# Reshaping a nanobody against a uracil-DNA glycosylase

The target is a uracil-DNA glycosylase family protein from Micrococcales: MRQQGWQPLYTASANARIVVIGQAPGRRAQSSGVPWDDASGKNLIDWLGVTEEQFRNPNLFSLLPMDFYYPGAGRSGDLPPRKGFADRWHPPLLALMPDIRLTLLIGRYAQMRYLPSARHDTLTDTVRNYRRFMPQQFPLVHPSPLNFRWKTKNPWFATDVLPELRTHVRAALDYTVTRELSTQSGRNPEHPDRECENR

The starting nanobody is: EVQLVESGGGLVQAGGSLRLSCAASGFTDSVQRYDWYRQAPGKQRVVVASIRNDGTLFYSNSVKGRFTISRDNAKNTVYLQMNSLKPEDTAVYYCAALTLRSDLLFYYLYWGQGTQVTVSS

Predicted structure:
Amino acid sequence: MRQQGWQPLYTASANARIVVIGQAPGRRAQSSGVPWDDASGKNLIDWLGVTEEQFRNPNLFSLLPMDFYYPGAGRSGDLPPRKGFADRWHPPLLALMPDIRLTLLIGRYAQMRYLPSARHDTLTDTVRNYRRFMPQQFPLVHPSPLNFRWKTKNPWFATDVLPELRTHVRAALDYTVTRELSTQSGRNPEHPDRECENR
Amino acid sequence: EVQLVESGGGLVQAGGSLRLSCAASGFTDSVQRYDWYRQAPGKQRVVVASIRNDGTLFYSNSVKGRFTISRDNAKNTVYLQMNSLKPEDTAVYYCAALTLRSDLLFYYLYWGQGTQVTVSS
């Protein structure tokens, strides 16, 4: 069931260099229809060391959350992404993006799905040991401003993790297509079928 | 068993050329892309060139115009022609192959063992 004109919040293009796998859109982003259009998105752009124009460019960044819709409010925060949603929709979209060099895995749900060797580690330990998954994958904590206490307790995030993240983001974006041999006409993001109609 | 075996490394003077080869075998999933990475002493491993299964080519800005990646599908071999070599190109060069594993629902990257390239001034 689609309520109030909500649409799926994801982007994908055959030319994307980096994929950002987050948990789900927040309420504000869902209302505006723009992925990561909130304070968390502003912080993420800063962490990555890119401009908003670059972050919003689907030929550079694919924004591919575990659930494409805001899942609603729970008792102590937002509800989790729907079980099975990413298993249904991520594979066909990822198959269309062979140029991904770096996969950003934001939060526990993305990391549990895509970092099976870290399933028994805490989120903090997984992020602390990010070098274990390089150069292809990079785990992160959620960029919410409300996560400031965690950052205070873990100062190595700002002094070690973020500088290294920016280095790898720059490297993944520092590519040129030197030939246009294929019929290159950038691929538009695909609209997923309606599996969210269980409300 | 998946294998990627690099060859063709060695010592060469600045301005010279080398051709690296990567023989691929044992893949059961479709290979979406082959990459060449390099790792200089004390540095992180970084990609320098890639070729997609549709023939689209990518080069880092540091090697653009000097290096050429190519593929021979009949031999399952990927090449890196390196011209106008500089001391800064000294590194271990790794072949990598990207597959989309249907059983894991994500990309999986296989690595070769690497071949040393040393460029003397």

Residues are numbered sequentially along each chain, without an antibody numbering scheme. Every structure and outcome here comes from computational prediction of the interface, not from measurement.

The site centres on a target loop carrying Pro98, Asp99 and Arg101, which meets the nanobody's CDR1 and CDR2. To one side, CDR3 covers a helical patch around target Pro91, Leu94, Ala95 and Tyr114. To the other, CDR2 runs along the target strand beginning at Tyr175.

Each design is compared with the parent sequence, the best so far, and its swaps carry forward only if it does better.

## S50K, F58R and Y107F

What happens with two new positive charges and one less tyrosine hydroxyl? The design is predicted to bind worse, and the model cannot place it reliably. In the parent, Ser50 hydrogen-bonds to target Arg101, Phe58 rests on target Tyr175 and Val177, and Tyr107 bonds to target Leu94's backbone. Lysine may repel that arginine, though any of the swaps could contribute.

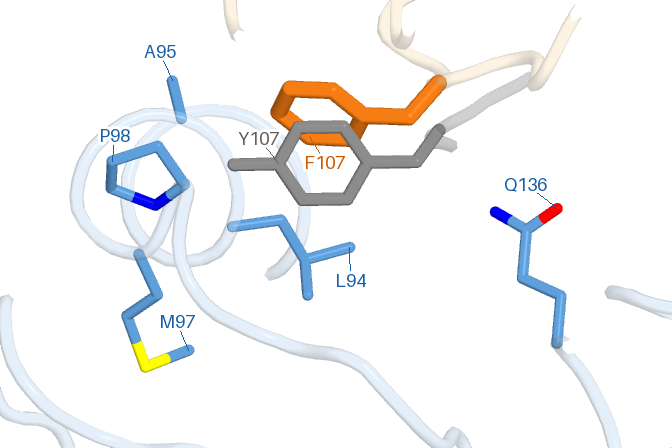
Y107F overlaid on the parent's pose near target Leu94 and Pro98, with the old side chain gray, the new orange and target residues blue. Only one of the repeated predictions is pictured each time, with dashes for its possible hydrogen bonds; only those that persist from model to model count as bonds in the text.

## T56L, L57D and L104W

How do three swaps at the rim fare? The modelled interaction gets weaker, with no dependable pose. The parent's Thr56 and Leu57 only graze the target strand, and its Leu104 brushes target Arg113, so the old contacts explain little.

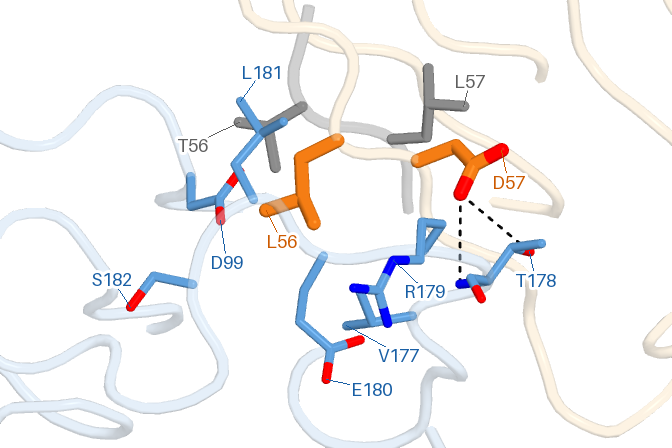
L57D and T56L beside target Val177, Thr178 and Arg179.

## L100F and L105G

What if one CDR3 leucine grows and another loses its side chain? This design is predicted to bind far better and becomes the parent sequence. Where Leu100 reached only target Ala95, Phe100 covers target Pro91, Leu94 and Ala95. Gly105 gives up leucine's packing against target Asp87 and Pro91.

A broad ring plausibly suits this nonpolar patch, and glycine may make room for it, but their effects cannot be separated. Nearby, nanobody Tyr107 trades its hydrogen bond to target Leu94 for contact with target Pro98.

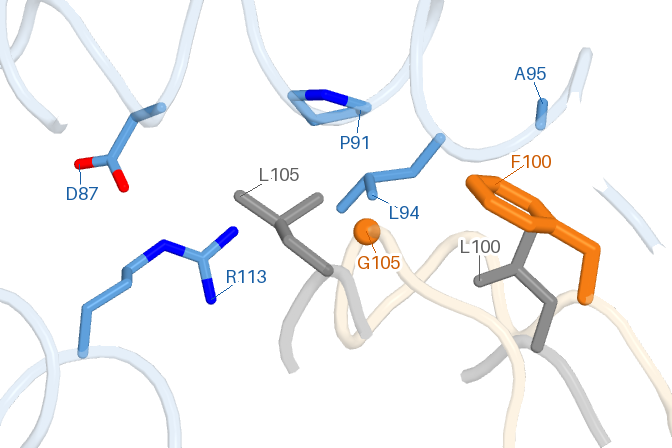
L100F and L105G with target Pro91, Leu94 and Ala95.

## Q32R and L98N

Does more polarity near the central loop help? By the model, this design is less likely to bind. Nanobody position 32 goes from no stable contact to skimming target Ala95 and Pro98, while position 98 touches the target lightly either way. Losing leucine's nonpolar bulk may matter, but the contacts do not settle it.

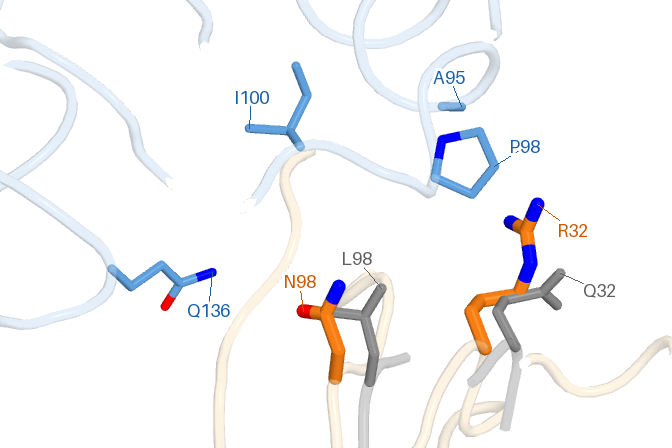
L98N and Q32R near target Ala95, Pro98 and Ile100.

## Q32R and L109F

What about pairing that arginine with a CDR3 phenylalanine? Predicted binding is far worse. Yet Arg32 gains a hydrogen bond to target Ala95's backbone, and Phe109 sits more fully against target Gln136 than leucine did. These added contacts leave the drop unexplained.

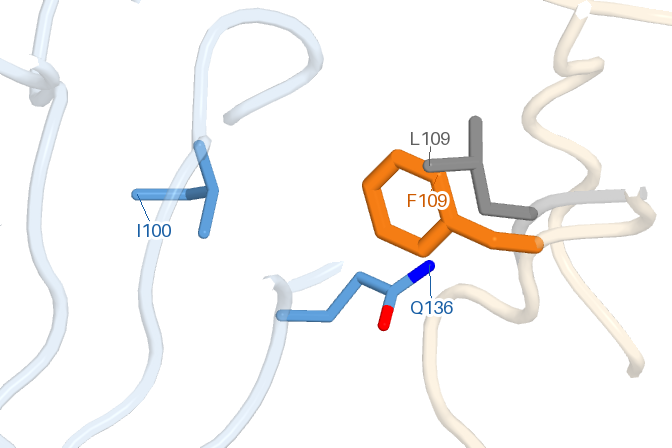
L109F beside target Ile100 and Gln136.

## T28V, N53S and T56I

Can residues with little target contact matter? The modelled interaction gets stronger, and all three swaps carry forward. Nanobody positions 28 and 53 still have no steady partner, and Ile56 grazes the target strand as threonine did. Nanobody Asp54 gains a backbone hydrogen bond to target Arg179, so the benefit may be indirect, through how CDR2 settles.

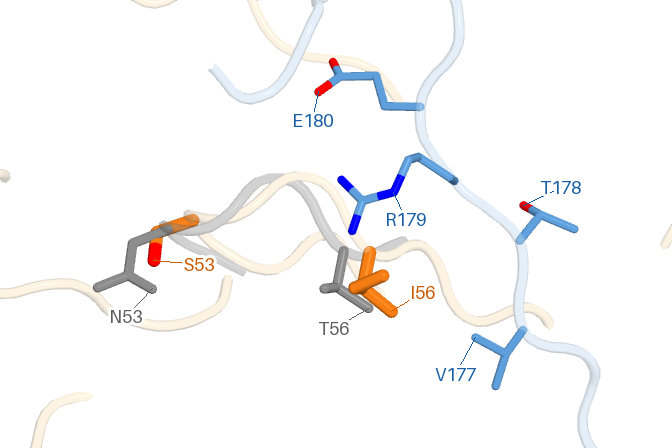
T56I and N53S with target Val177 through Glu180.

## R33D, Y107F and L109W

What does a charge reversal do alongside two aromatic swaps? The design is far less likely to bind, by the model, which finds no convincing placement. The parent's Arg33 bonds to target Pro98's backbone and lies against target Arg101, despite their like charges. Aspartate cannot donate that bond, nor can Phe107 keep tyrosine's bond to target Ala95. Trp109 also adds bulk where leucine met target Gln136.

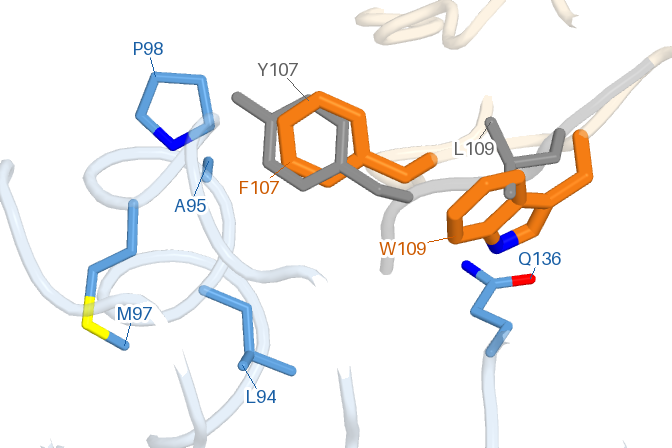
Y107F and L109W overlaid on the parent's pose near target Ala95, Pro98 and Gln136.

## Q32M, R33Y and L57H

Would tyrosine serve at position 33, with methionine and histidine added? Binding is predicted to be much worse, and the pose is uncertain. Arg33's bond to the target backbone is again a plausible loss. However, the design also replaces Leu57, which lies against target Arg179 and Glu180, and Gln32, which skims target Pro98.

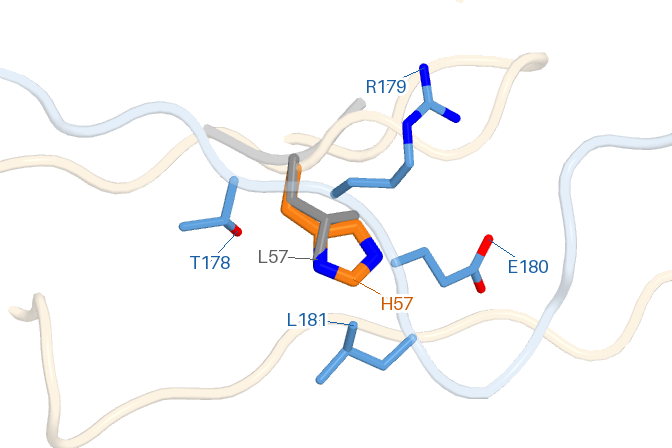
L57H overlaid on the parent's pose beside target Thr178, Arg179 and Glu180.

## D54Q, F58W and Y107L

What comes of removing a charge and resizing two aromatics? The modelled interaction weakens. Gln54 loses the backbone bond to target Arg179. Trp58 keeps target Tyr175 and Val177 but exchanges Arg17 and Asp99 for Arg101. Leu107 meets target Ile100 instead of Ala95 and Pro98. The original rings may simply fit these surfaces better.

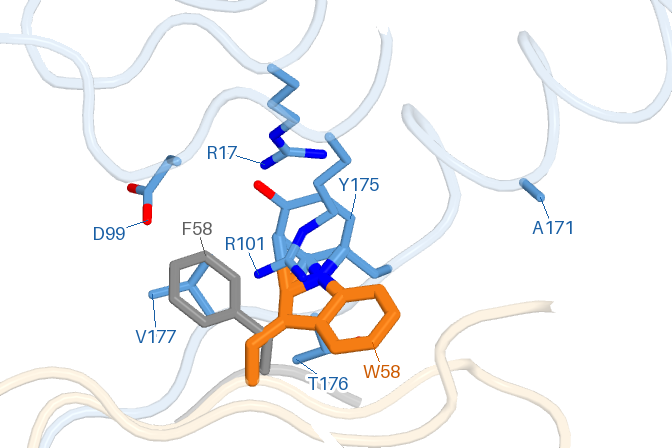
F58W among target Arg17, Asp99, Arg101, Tyr175 and Val177.

## I56R, Y107P and Y108V

How does the nanobody fare with a new arginine and two fewer tyrosines? Predicted binding is about the same, so the parent sequence stays. Pro107 keeps a backbone bond to target Gln136 but loses tyrosine's contacts with target Ala95 and Pro98. Arg56 adds a hydrogen bond to target Asn15, and position 108 remains marginal. Gains and losses may cancel.

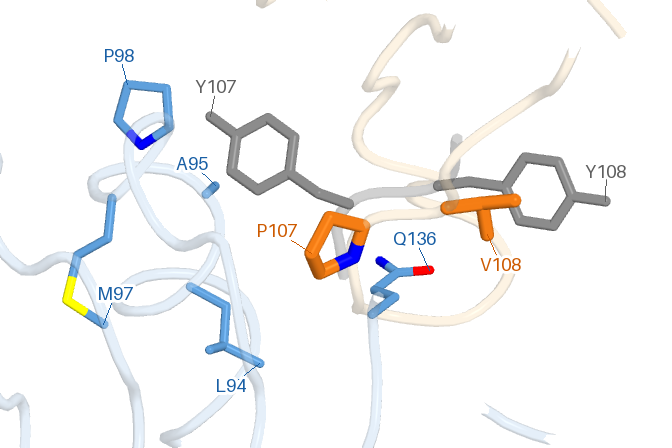
Y107P and Y108V near target Ala95, Pro98 and Gln136.

## I51Y, Y59H and G105F

What do three new rings bring? The design is predicted to bind worse. Tyr51 gains a hydrogen bond to target Glu180, His59 preserves the backbone pairing with target Thr176, and Phe105 presses against target Pro91. The contacts show no clear cause, although losing glycine's flexibility could cost something.

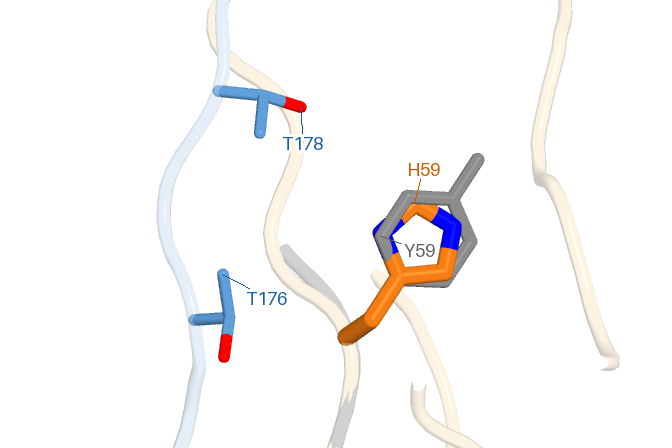
Y59H beside target Thr176 and Thr178.

## Q32R, T99V and F106Y

How does Arg32 do with two conservative CDR3 swaps? By the model, this design is more likely to bind, and it becomes the parent sequence. Arg32 rests on target Pro98, which glutamine only brushed. Tyr106 retains phenylalanine's contact with target Tyr114, and nanobody position 99 still has no steady partner. Q32R also appears in two weaker designs, so it cannot simply take the credit.

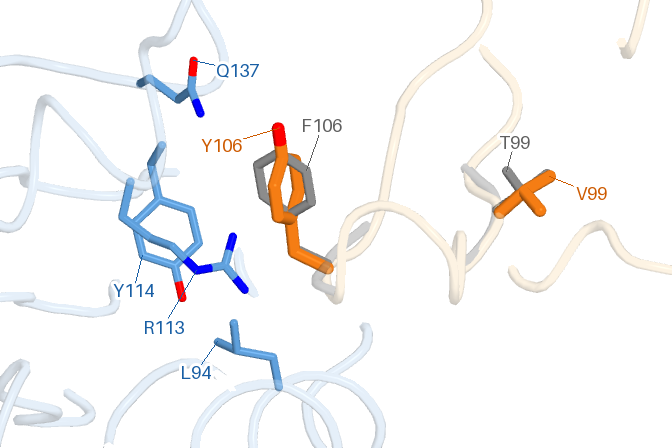
F106Y and T99V with target Leu94, Arg113 and Tyr114.

## R52Q, F58W and F100G

What if an arginine and one ring go while another ring grows? The modelled interaction gets far weaker, leaving no trustworthy pose. Gln52 cannot form arginine's salt bridge with target Asp99, and Gly100 has no side chain to cover the helical patch. Both losses probably hurt, and Trp58 may add to them.

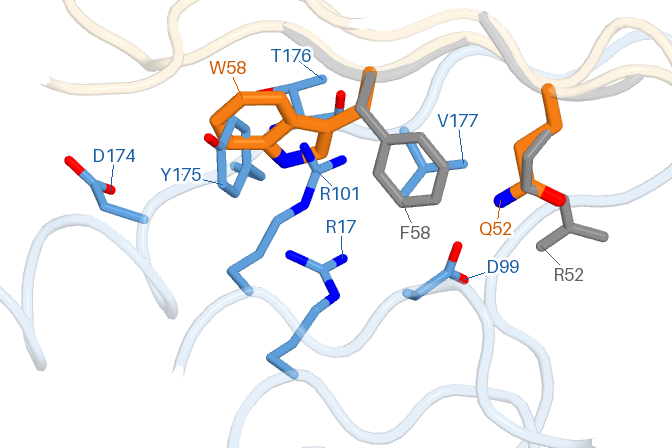
F58W and R52Q overlaid on the parent's pose near target Asp99, Tyr175 and Val177.

## D35W, F100L and L104Y

Can leucine return to position 100 if aromatics go elsewhere? The design is predicted to bind far worse, and its placement is unclear. Trp35 removes aspartate's salt bridge with target Arg101, and Leu100 probably covers less helix than phenylalanine. The parent's Leu104 bonds to target Arg113 through the backbone, so that swap is harder to interpret.

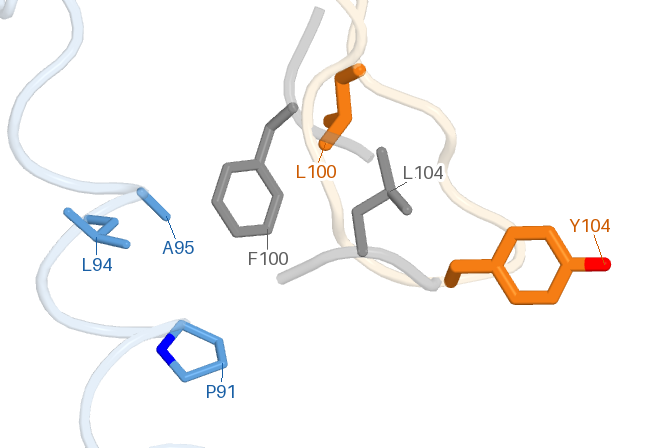
L104Y and F100L overlaid on the parent's pose with target Pro91, Leu94 and Ala95.

## R33K, S50T and Y106N

Are two conservative swaps and a smaller residue at 106 tolerated? The model makes binding far less likely. Lys33 and Thr50 keep their hydrogen bonds to target Pro98 and Arg101, respectively, but lysine loses arginine's packing against that Arg101. Asn106 leaves target Tyr114 for Leu94. This suggests that preserving those hydrogen bonds is not enough without the packing.

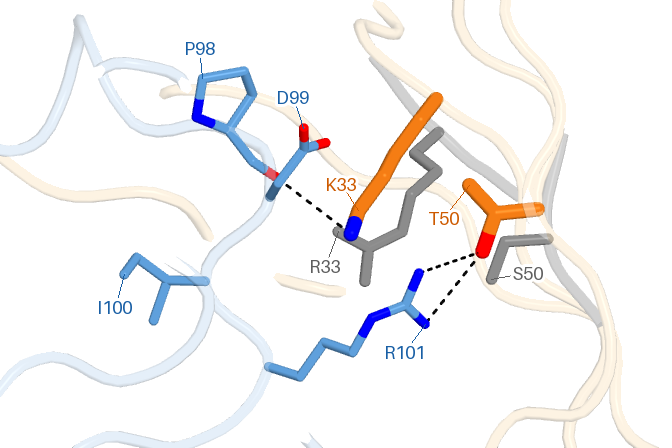
R33K and S50T beside target Pro98, Asp99 and Arg101.

## The resulting nanobody

The best design carries T28V, Q32R, N53S, T56I, T99V, L100F, L105G and F106Y, and is predicted to bind far better than the start.

Its sequence is: EVQLVESGGGLVQAGGSLRLSCAASGFVDSVRRYDWYRQAPGKQRVVVASIRSDGILFYSNSVKGRFTISRDNAKNTVYLQMNSLKPEDTAVYYCAALVFRSDLGYYYLYWGQGTQVTVSS

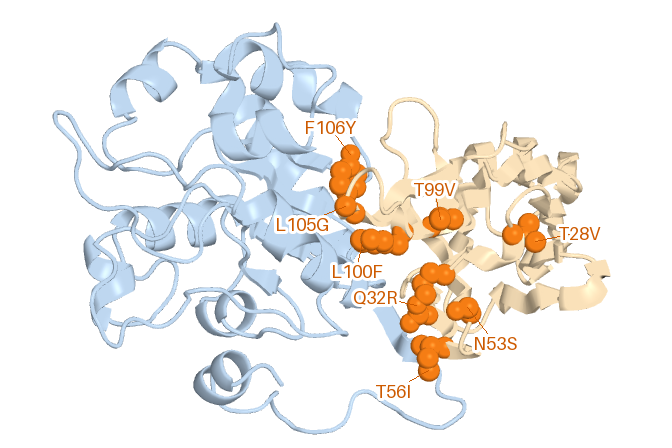
The final complex, with the target pale blue, the nanobody pale orange and side chains that differ from the start as orange spheres.

## What this target wants

Because the swaps come in groups, these preferences are inferences. On the helical patch, the predictions favor aromatic coverage: nanobody Phe100 over target Pro91, Leu94 and Ala95, accompanied by Gly105, and a ring at 106 against target Tyr114.

At the central loop, they favor matched polar partners: nanobody Asp35 and Ser50 for target Arg101, Arg52 for target Asp99, and Arg33 reaching target Pro98's backbone. Along the strand, they favor nanobody Phe58 against target Tyr175 and Val177, flanked by backbone pairing from nanobody positions 57 and 59.

The predictions argue against breaking the salt bridges, shrinking Phe100, or replacing Arg33 or Phe58, since every design that does so fares worse. Nanobody position 56 looks more accommodating. Extra contacts alone are a poor guide, as several designs gain them and are still predicted to bind worse.